# Minibinder design against a YgiT-type zinc finger protein

Target, a bacterial YgiT-type zinc finger protein (possibly one domain of it): MKCIICHGDNIQMTMIQETLKIENDLVYVPISIPVCRNCGERYYDRKTMRFLEQLYQTLRKEKQMNLQEIGKILLYSCDNVQSELNQIRSHL

Starting design, a minibinder of 68 residues: SMYTRRYVRQGLKFAKAGALTKELAEEYRLELEEMKRNPDFRKELKNEEFRKSVEELERFIERVMRAN

Folding the sequences together gives this model.
């Protein structure tokens, strides 16, 4: 099959980390799906899409034992961003 | 939901690339019928942009299914 985006002939089963965003959490789901190795287009069949939907709904209601915490999501102070950008241009 | 929006977007990509076969179109048609039975999907259709995407995909499917 040729890629529907770039028309390349290099679509291979590839392990990817599908990202589910649940409130302020990111959940990475390792799945093996066809991926165009030229442009990165991912191909999802009905089974994979339904699995991801069911998993999303389960995790939204309550988290399960199959999760491992691997990091944190942090927010940089928005008050500092503009001030710090201005300081860079102001310092000679 | 993530599933429904991504599924519709992928279907449109296949259709616009001229890669929507009768077999694939029938799969999308059946899944869209199942999605419409879900009240959450009906709520998502209130979003005009998503609703237009679903309608566009349905028009592609109908054209492919009518072709001999």
């Amino acid at each position: 099959m040729k890629c529907i985006i770039c028309h390349g002939d290099n679509i291979q089963m590839t392990m990817i980390q599908e990202t589910l965003k649940i409130e302020n959490d990111l959940v990475y789901v390792p799945i093996s799906i066809p991926v165009c190795r030229n442009c990165g287009e991912r191909y999802y069949d009905r089974k994979t899409m339904r699995f991801l939907e069911q998993l999303y709904q389960t995790l939204r209601k309550e988290k399960q034992m199959n999760l491992q915490e691997i990091g944190k999501i942090l927010l940089y102070s928005c008050d500092n961003v503009q001030s710090e950008l201005n300081q860079i241009r102001s310092h000679l | 939901s993530m599933y429904t929006r991504r599924y519709v977007r992928q279907g449109l990509k296949f259709a616009k690339a001229g890669a929507l076969t009768k077999e694939l179109a029938e799969e999308y048609r059946l899944e869209l019928e199942e999605m419409k039975r879900n009240p959450d999907f009906r709520k998502e259709l209130k979003n005009e942009e998503f609703r237009k995407s679903v309608e566009e995909l349905e028009r592609f499917i109908e054209r492919v299914m009518r072709a001999n």

The site ran from the target's N-terminal loop (M1, I4), past a loop carrying E41, Y43 and Y44, to a helix presenting R46, M49, R50 and E53, with E18 on a nearby strand. The starting binder covered it mainly with helix 1. Binder Y3 and Y7 lay against the target helix, R6, Q10 and K13 made polar contacts in the middle, and F14 and A17 rested on the target's N-terminal loop. From binder helix 2, E31 paired with target R46 and R50.

Nothing was measured in the lab: every structure and outcome here came from a computational prediction. In each round, a script applied one or more mutations to the incumbent, the best design up to that point, and the variant was compared with it.

## 1. K13->H

With K13->H in helix 1, the binder was predicted to bind more weakly. The lysine had formed a salt bridge with target E41, close to target I4 and I5. The model could not place the variant reliably, so the histidine's contacts were unknown. Histidine is shorter than lysine and mostly uncharged, and it may have been a poor match for both the acid and the neighboring hydrophobic surface. The starting design remained the incumbent.

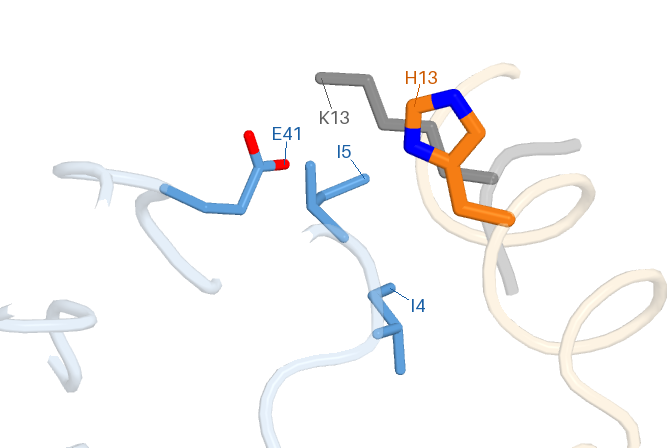
K13->H beside target I4, I5 and E41, with the old side chain in gray, the new one in orange and the target's residues in blue. Throughout, dashed lines are the polar contacts of just the one model drawn; the discussion ignores those that don't recur across predictions.

## 2. R6->E, A17->L and E31->F

The combination of R6->E, A17->L and E31->F was disfavored by the calculation. Binder R6 had formed a salt bridge with target E18, hydrogen bonded to Y44 and lain against Y44 and M49. A17 had touched target I4, and E31 had paired with target R46 and R50.

No dependable pose emerged. Glutamate at position 6 could have been repelled by E18, leucine could have crowded I4, and phenylalanine offered the arginines no countercharge. The loss could not be assigned to any one mutation, and none was kept.

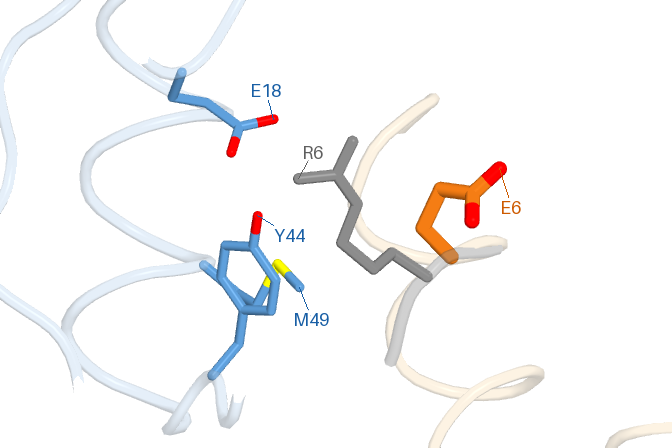
R6->E with target E18, Y44 and M49.

## 3. M2->T, Y7->R and A17->R

After M2->T, Y7->R and A17->R, all in helix 1, the modelled interface deteriorated sharply. Binder M2 had only grazed target T19, L20, L52 and E53, while Y7 had packed against R46 and M49, and A17 against I4.

The variant's placement was too uncertain to read contacts from. Arginine at position 7 may have brought a like charge close to target R46, and at position 17 it put a long, charged side chain where a methyl group had met a hydrophobic residue. The round did not separate these possibilities, and the incumbent stayed.

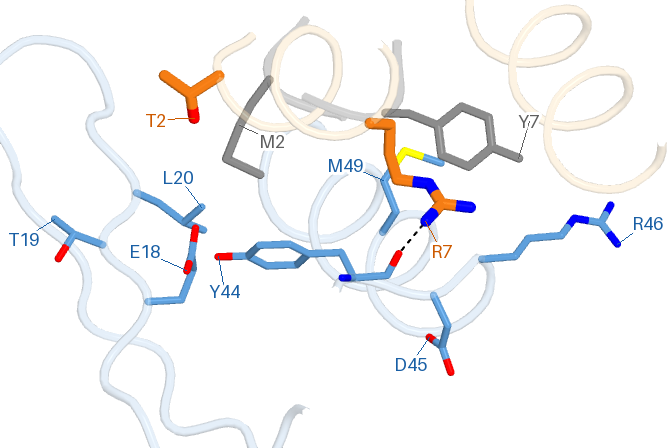
Y7->R and M2->T with target E18, T19, L20, Y44, D45, R46 and M49.

## 4. F14->V

F14->V made the binder much less likely to bind, by the model. The phenylalanine, in helix 1, had spanned a hydrophobic patch formed by target M1, I4 and Y43. The valine variant had no trustworthy pose, but such a short side chain probably could not cover the same surface. Branching at the beta carbon also suits a helix poorly. F14 was retained.

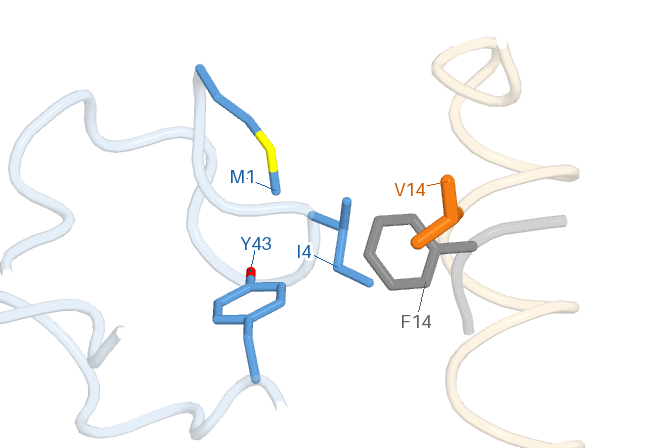
F14->V with target M1, I4 and Y43.

## 5. A19->Q

A19->Q, in the loop after helix 1, was predicted to make the binder bind much more tightly. The alanine had made only marginal contact with target I4, whereas the glutamine hydrogen bonded to the backbone of target K2. Its length and terminal amide apparently let it reach a main-chain group that alanine could not use, securing this end of the interface. The variant became the incumbent.

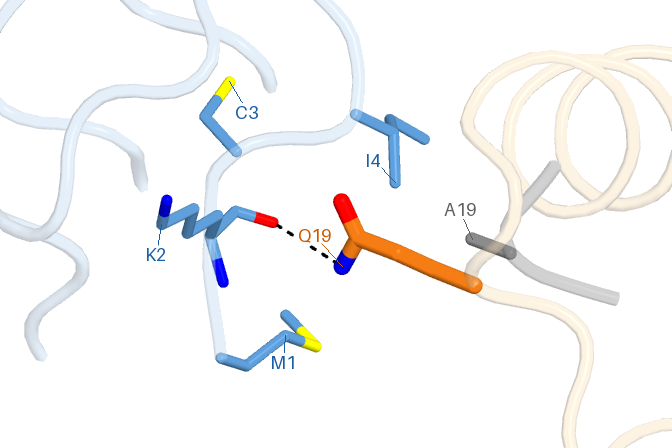
A19->Q with target M1, K2, C3 and I4.

## 6. E34->D

The calculation was essentially indifferent to E34->D in helix 2. The glutamate had just brushed target R50, and the shorter aspartate formed salt bridges with both R46 and R50. The contacts did not explain the lack of gain, although exposed ion pairs often add little, and binder E31 already engaged these arginines. The mutation was not carried forward.

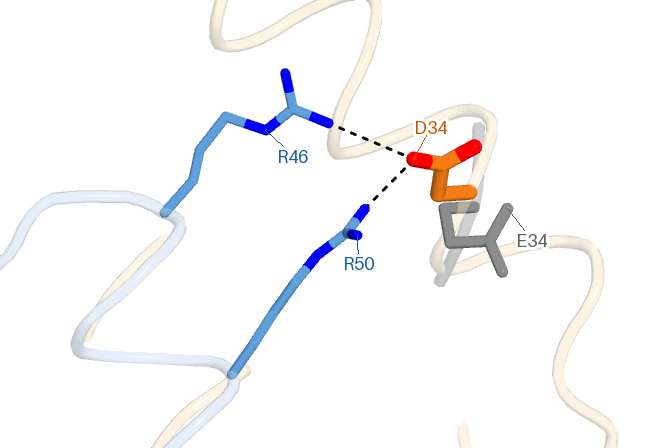
E34->D with target R46 and R50.

## 7. E27->W

E27->W, also in helix 2, was strongly disfavored by the calculation. The glutamate had only skimmed target R46, and the tryptophan variant could not be positioned with confidence. So light a contact hardly accounted for so large a loss. The negative charge may have mattered near the arginine even without a salt bridge, or the bulky indole may have lacked room. The incumbent kept E27.

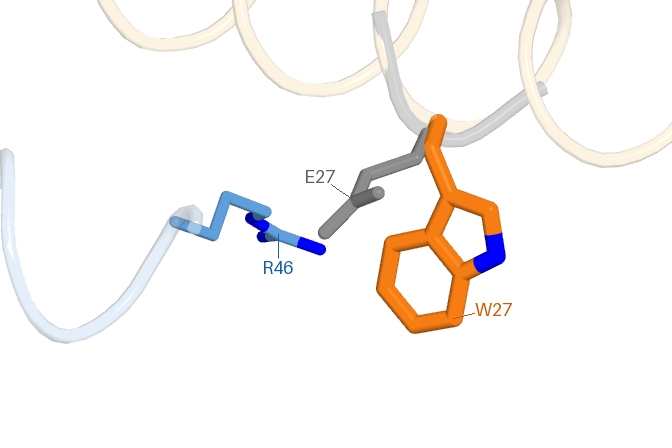
E27->W with target R46.

## 8. L30->Q

L30->Q left the predicted binding about where it was. The leucine, in helix 2, had been at the fringe of target R46, and the glutamine accepted a hydrogen bond from that residue. An amide is a reasonable partner for arginine, but at the edge of an interface it may simply replace a bond to water. L30 stayed in the incumbent.

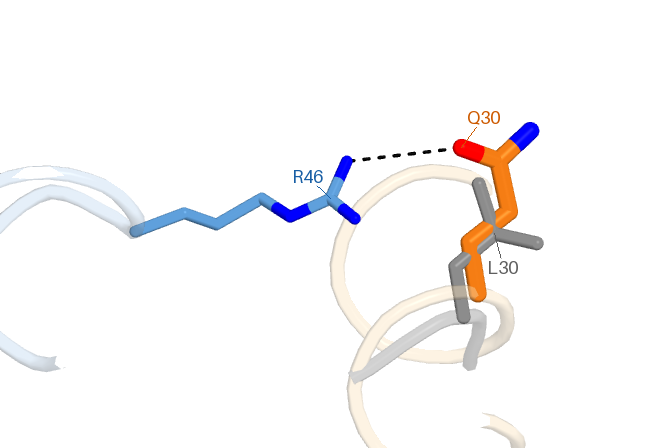
L30->Q with target R46.

## 9. K13->Y

With K13->Y, the modelled interface neither improved nor deteriorated appreciably. In the incumbent, the lysine had packed against target I4 and I5 as well as pairing with E41. Tyrosine preserved the packing and gave up the salt bridge. Meanwhile binder R9 took over the pairing with E41, and binder E34 settled against target R50.

The charge at position 13 thus seemed dispensable when the isoleucines stayed covered and a neighbor served E41. The smaller histidine of round 1, tried on an earlier incumbent, may not have allowed that arrangement. K13 was kept.

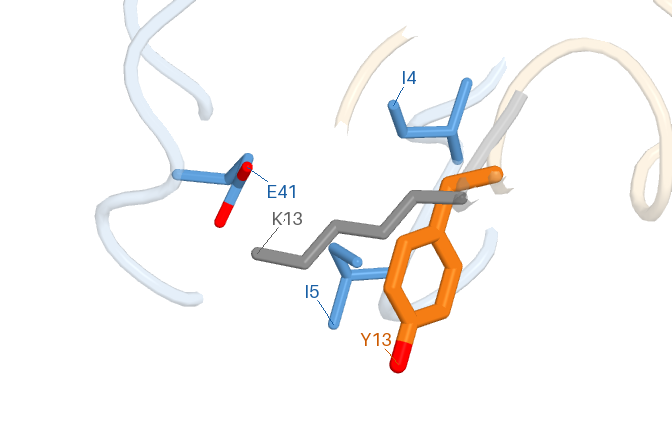
K13->Y with target I4, I5 and E41.

## 10. E27->F

The binder carrying E27->F was predicted to bind far more weakly. As in round 7, an aromatic ring replaced a glutamate that had lightly touched target R46, and no reliable pose resulted. Rings can stack on arginine, but neither showed any benefit here. Lost negative charge and added bulk both remained plausible causes, and the incumbent was unchanged.

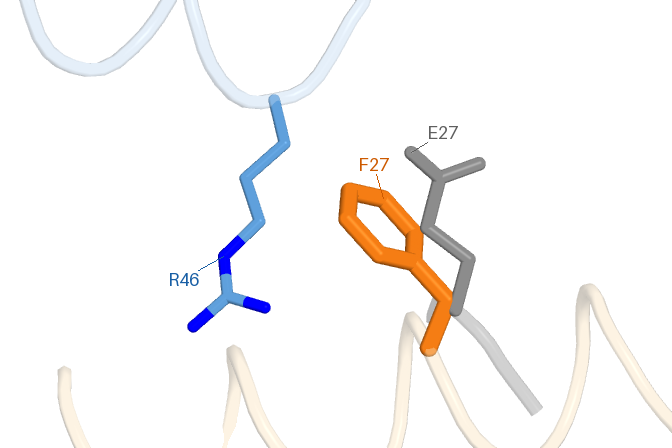
E27->F with target R46.

## 11. S1->L

S1->L, at the binder's N-terminus, improved the modelled interface. The serine had hydrogen bonded to target E53, and the leucine packed against that residue instead. Binder T4 now hydrogen bonded to E53, both through a side-chain interaction and through the backbone, and binder Y7 gained contact with target D45.

The leucine may have covered the nonpolar stem of E53 and seated the start of helix 1 so that T4 could take over the polar role. This variant became the incumbent, with L1 and Q19.

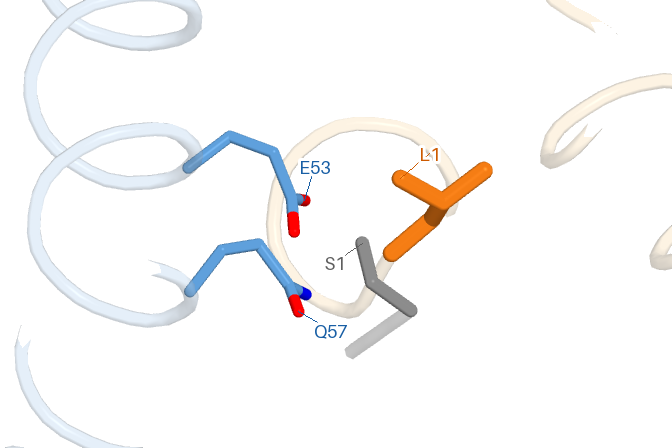
S1->L with target E53 and Q57.

## 12. Q10->F

By the model, Q10->F left the binder far less likely to bind. The glutamine, in the middle of helix 1, had hydrogen bonded to the backbone of target Y44. The variant gave no pose firm enough to interpret. A phenyl ring cannot make that bond, so it may have covered a polar main-chain group without satisfying it, or simply been too large. Q10 was retained.

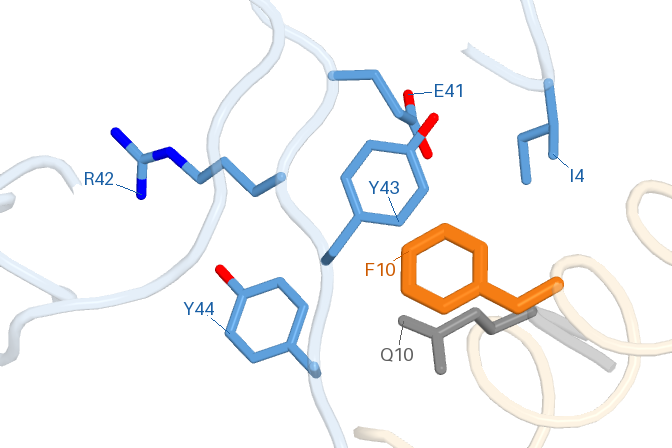
Q10->F with target I4, E41, R42, Y43 and Y44.

## 13. F14->I

F14->I was disfavored by the calculation. Isoleucine kept the phenylalanine's contact with target I4 but no longer reached M1 or Y43. Binder K13 lost its hold on target I5 and E41, and binder A17 came away from I4. New packing of binder Y7 on target Y44, and of binder Q10 on target Y43, evidently did not compensate.

Together with the valine in round 4, this suggested that hydrophobicity alone was insufficient and that the patch needed the reach of the ring. The incumbent kept F14.

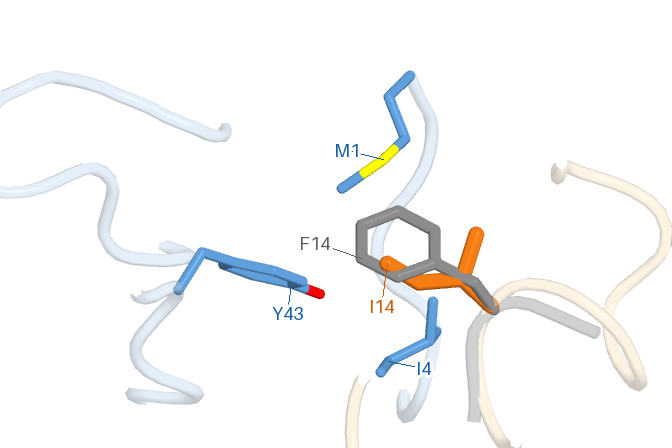
F14->I with target M1, I4 and Y43.

## 14. Q19->V

Q19->V caused a large deterioration in the modelled interface. The glutamine had packed against target K2 and hydrogen bonded to its backbone, while valine made only glancing contact with I4, much as alanine had. At the far end of helix 1, binder T4 also lost a hydrogen bond to target E53. Both short, nonpolar residues had now fared far worse than glutamine, which supported the inference that the bond to K2 mattered. Q19 stayed.

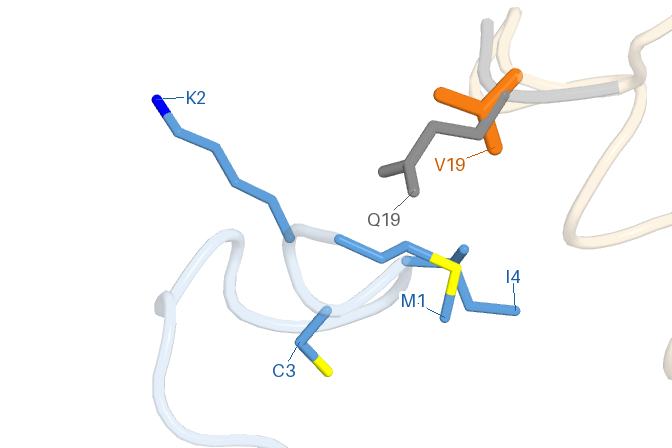
Q19->V with target M1, K2, C3 and I4.

## 15. L1->H

The L1->H variant was predicted to bind more weakly. Histidine exchanged the leucine's packing on target E53 for a backbone hydrogen bond to it. Binder T4 lost its hydrogen bonds to E53, and binder Q19 no longer packed against target K2. With either serine or histidine, position 1 had bonded to E53 and T4 had not, so leucine's advantage may have lain in leaving that role to T4. L1 was kept.

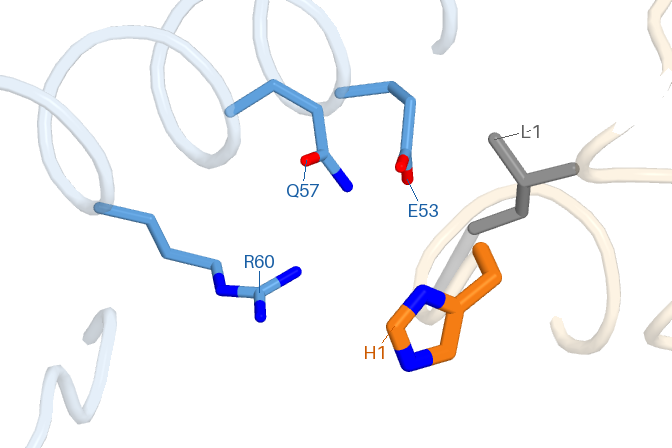
L1->H with target E53, Q57 and R60.

## 16. E27->M

E27->M made the binder less likely to bind, by the model. In this incumbent the glutamate packed against target R46, whereas the methionine made only faint contact. The flexible side chain cost less than the rings had on an earlier incumbent, but every uncharged replacement had lost ground. That pattern pointed to a useful negative charge near R46, with bulk perhaps an added penalty. E27 remained.

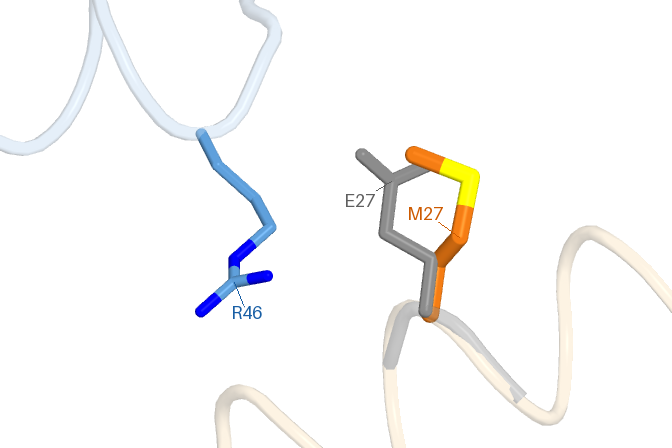
E27->M with target R46.

## 17. M2->P, K16->R and N47->E

Together, M2->P, K16->R and N47->E were favored by the calculation. Binder M2 had packed against target Y56 and made a backbone hydrogen bond to E53. Proline kept the Y56 contact but, having no backbone NH, lost the bond. Binder positions 16, in helix 1, and 47, in a loop, had no consistent contact with the target before or after.

The contacts did not explain the gain. Proline is often well suited to the first turn of a helix and may have stiffened it, but the other mutations could have acted through the binder's fold or charge. All three entered the new incumbent.

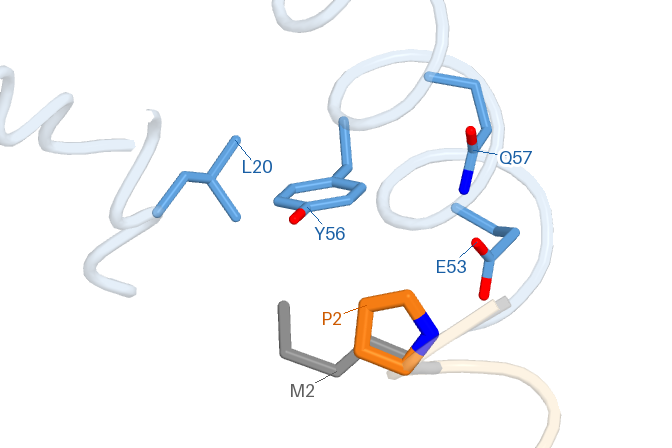
M2->P with target L20, E53, Y56 and Q57.

## 18. T4->V

T4->V made little difference to predicted binding. Valine, which has nearly the shape of threonine, kept the backbone hydrogen bond to target E53 and replaced the hydroxyl's bond with packing on the same residue. This suggested that the main-chain interaction mattered more than the hydroxyl, or that the packing made up for it. The incumbent kept T4.

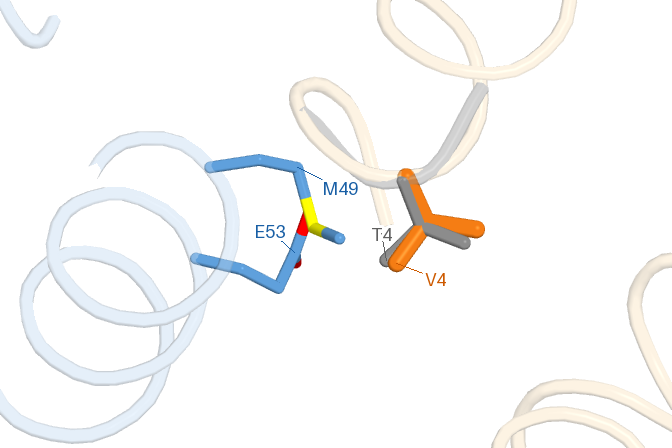
T4->V with target M49 and E53.

## The resulting design

The best design overall was the incumbent from round 17: LPYTRRYVRQGLKFARAGQLTKELAEEYRLELEEMKRNPDFRKELKEEEFRKSVEELERFIERVMRAN

It carried S1->L, M2->P, K16->R, A19->Q and N47->E. It was predicted to bind much more tightly than the starting design, and the model was confident in its interface.

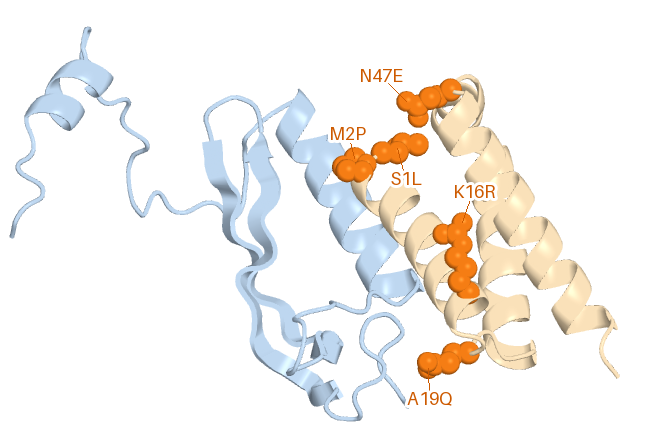
The whole final complex, with the target in pale blue, the binder in pale orange and the side chains that differ from the start as orange spheres.

## What this target wants from a binder

The predictions favored a helix laid across the site and secured at both ends. At one end, binder F14 covered target M1, I4 and Y43, and Q19 reached the backbone of target K2. At the other, leucine at position 1 packed against target E53, with position 4 supplying a backbone hydrogen bond as either threonine or valine. P2 rested on target Y56, though its own contribution was not isolated.

Between them, the calculation preferred glutamine at position 10 for the backbone of target Y44, and accepted lysine or tyrosine at position 13 over I4 and I5. Binder Y3 lay against target E18, L20, L52 and E53, R6 paired with E18, and Y7 covered D45, R46 and M49. None of those three was tested alone, nor was A17 beside target I4.

On helix 2, the predictions favored keeping E27 near target R46. E31 paired with R46 and R50 and, with binder M35, packed against M49, while extra polar contacts from positions 30 and 34 brought no predicted gain. The changes to avoid, by the model, were smaller branched residues at 14, short nonpolar ones at 19, histidine at 1 or 13, phenylalanine at 10, and hydrophobic replacements for E27, especially aromatic ones.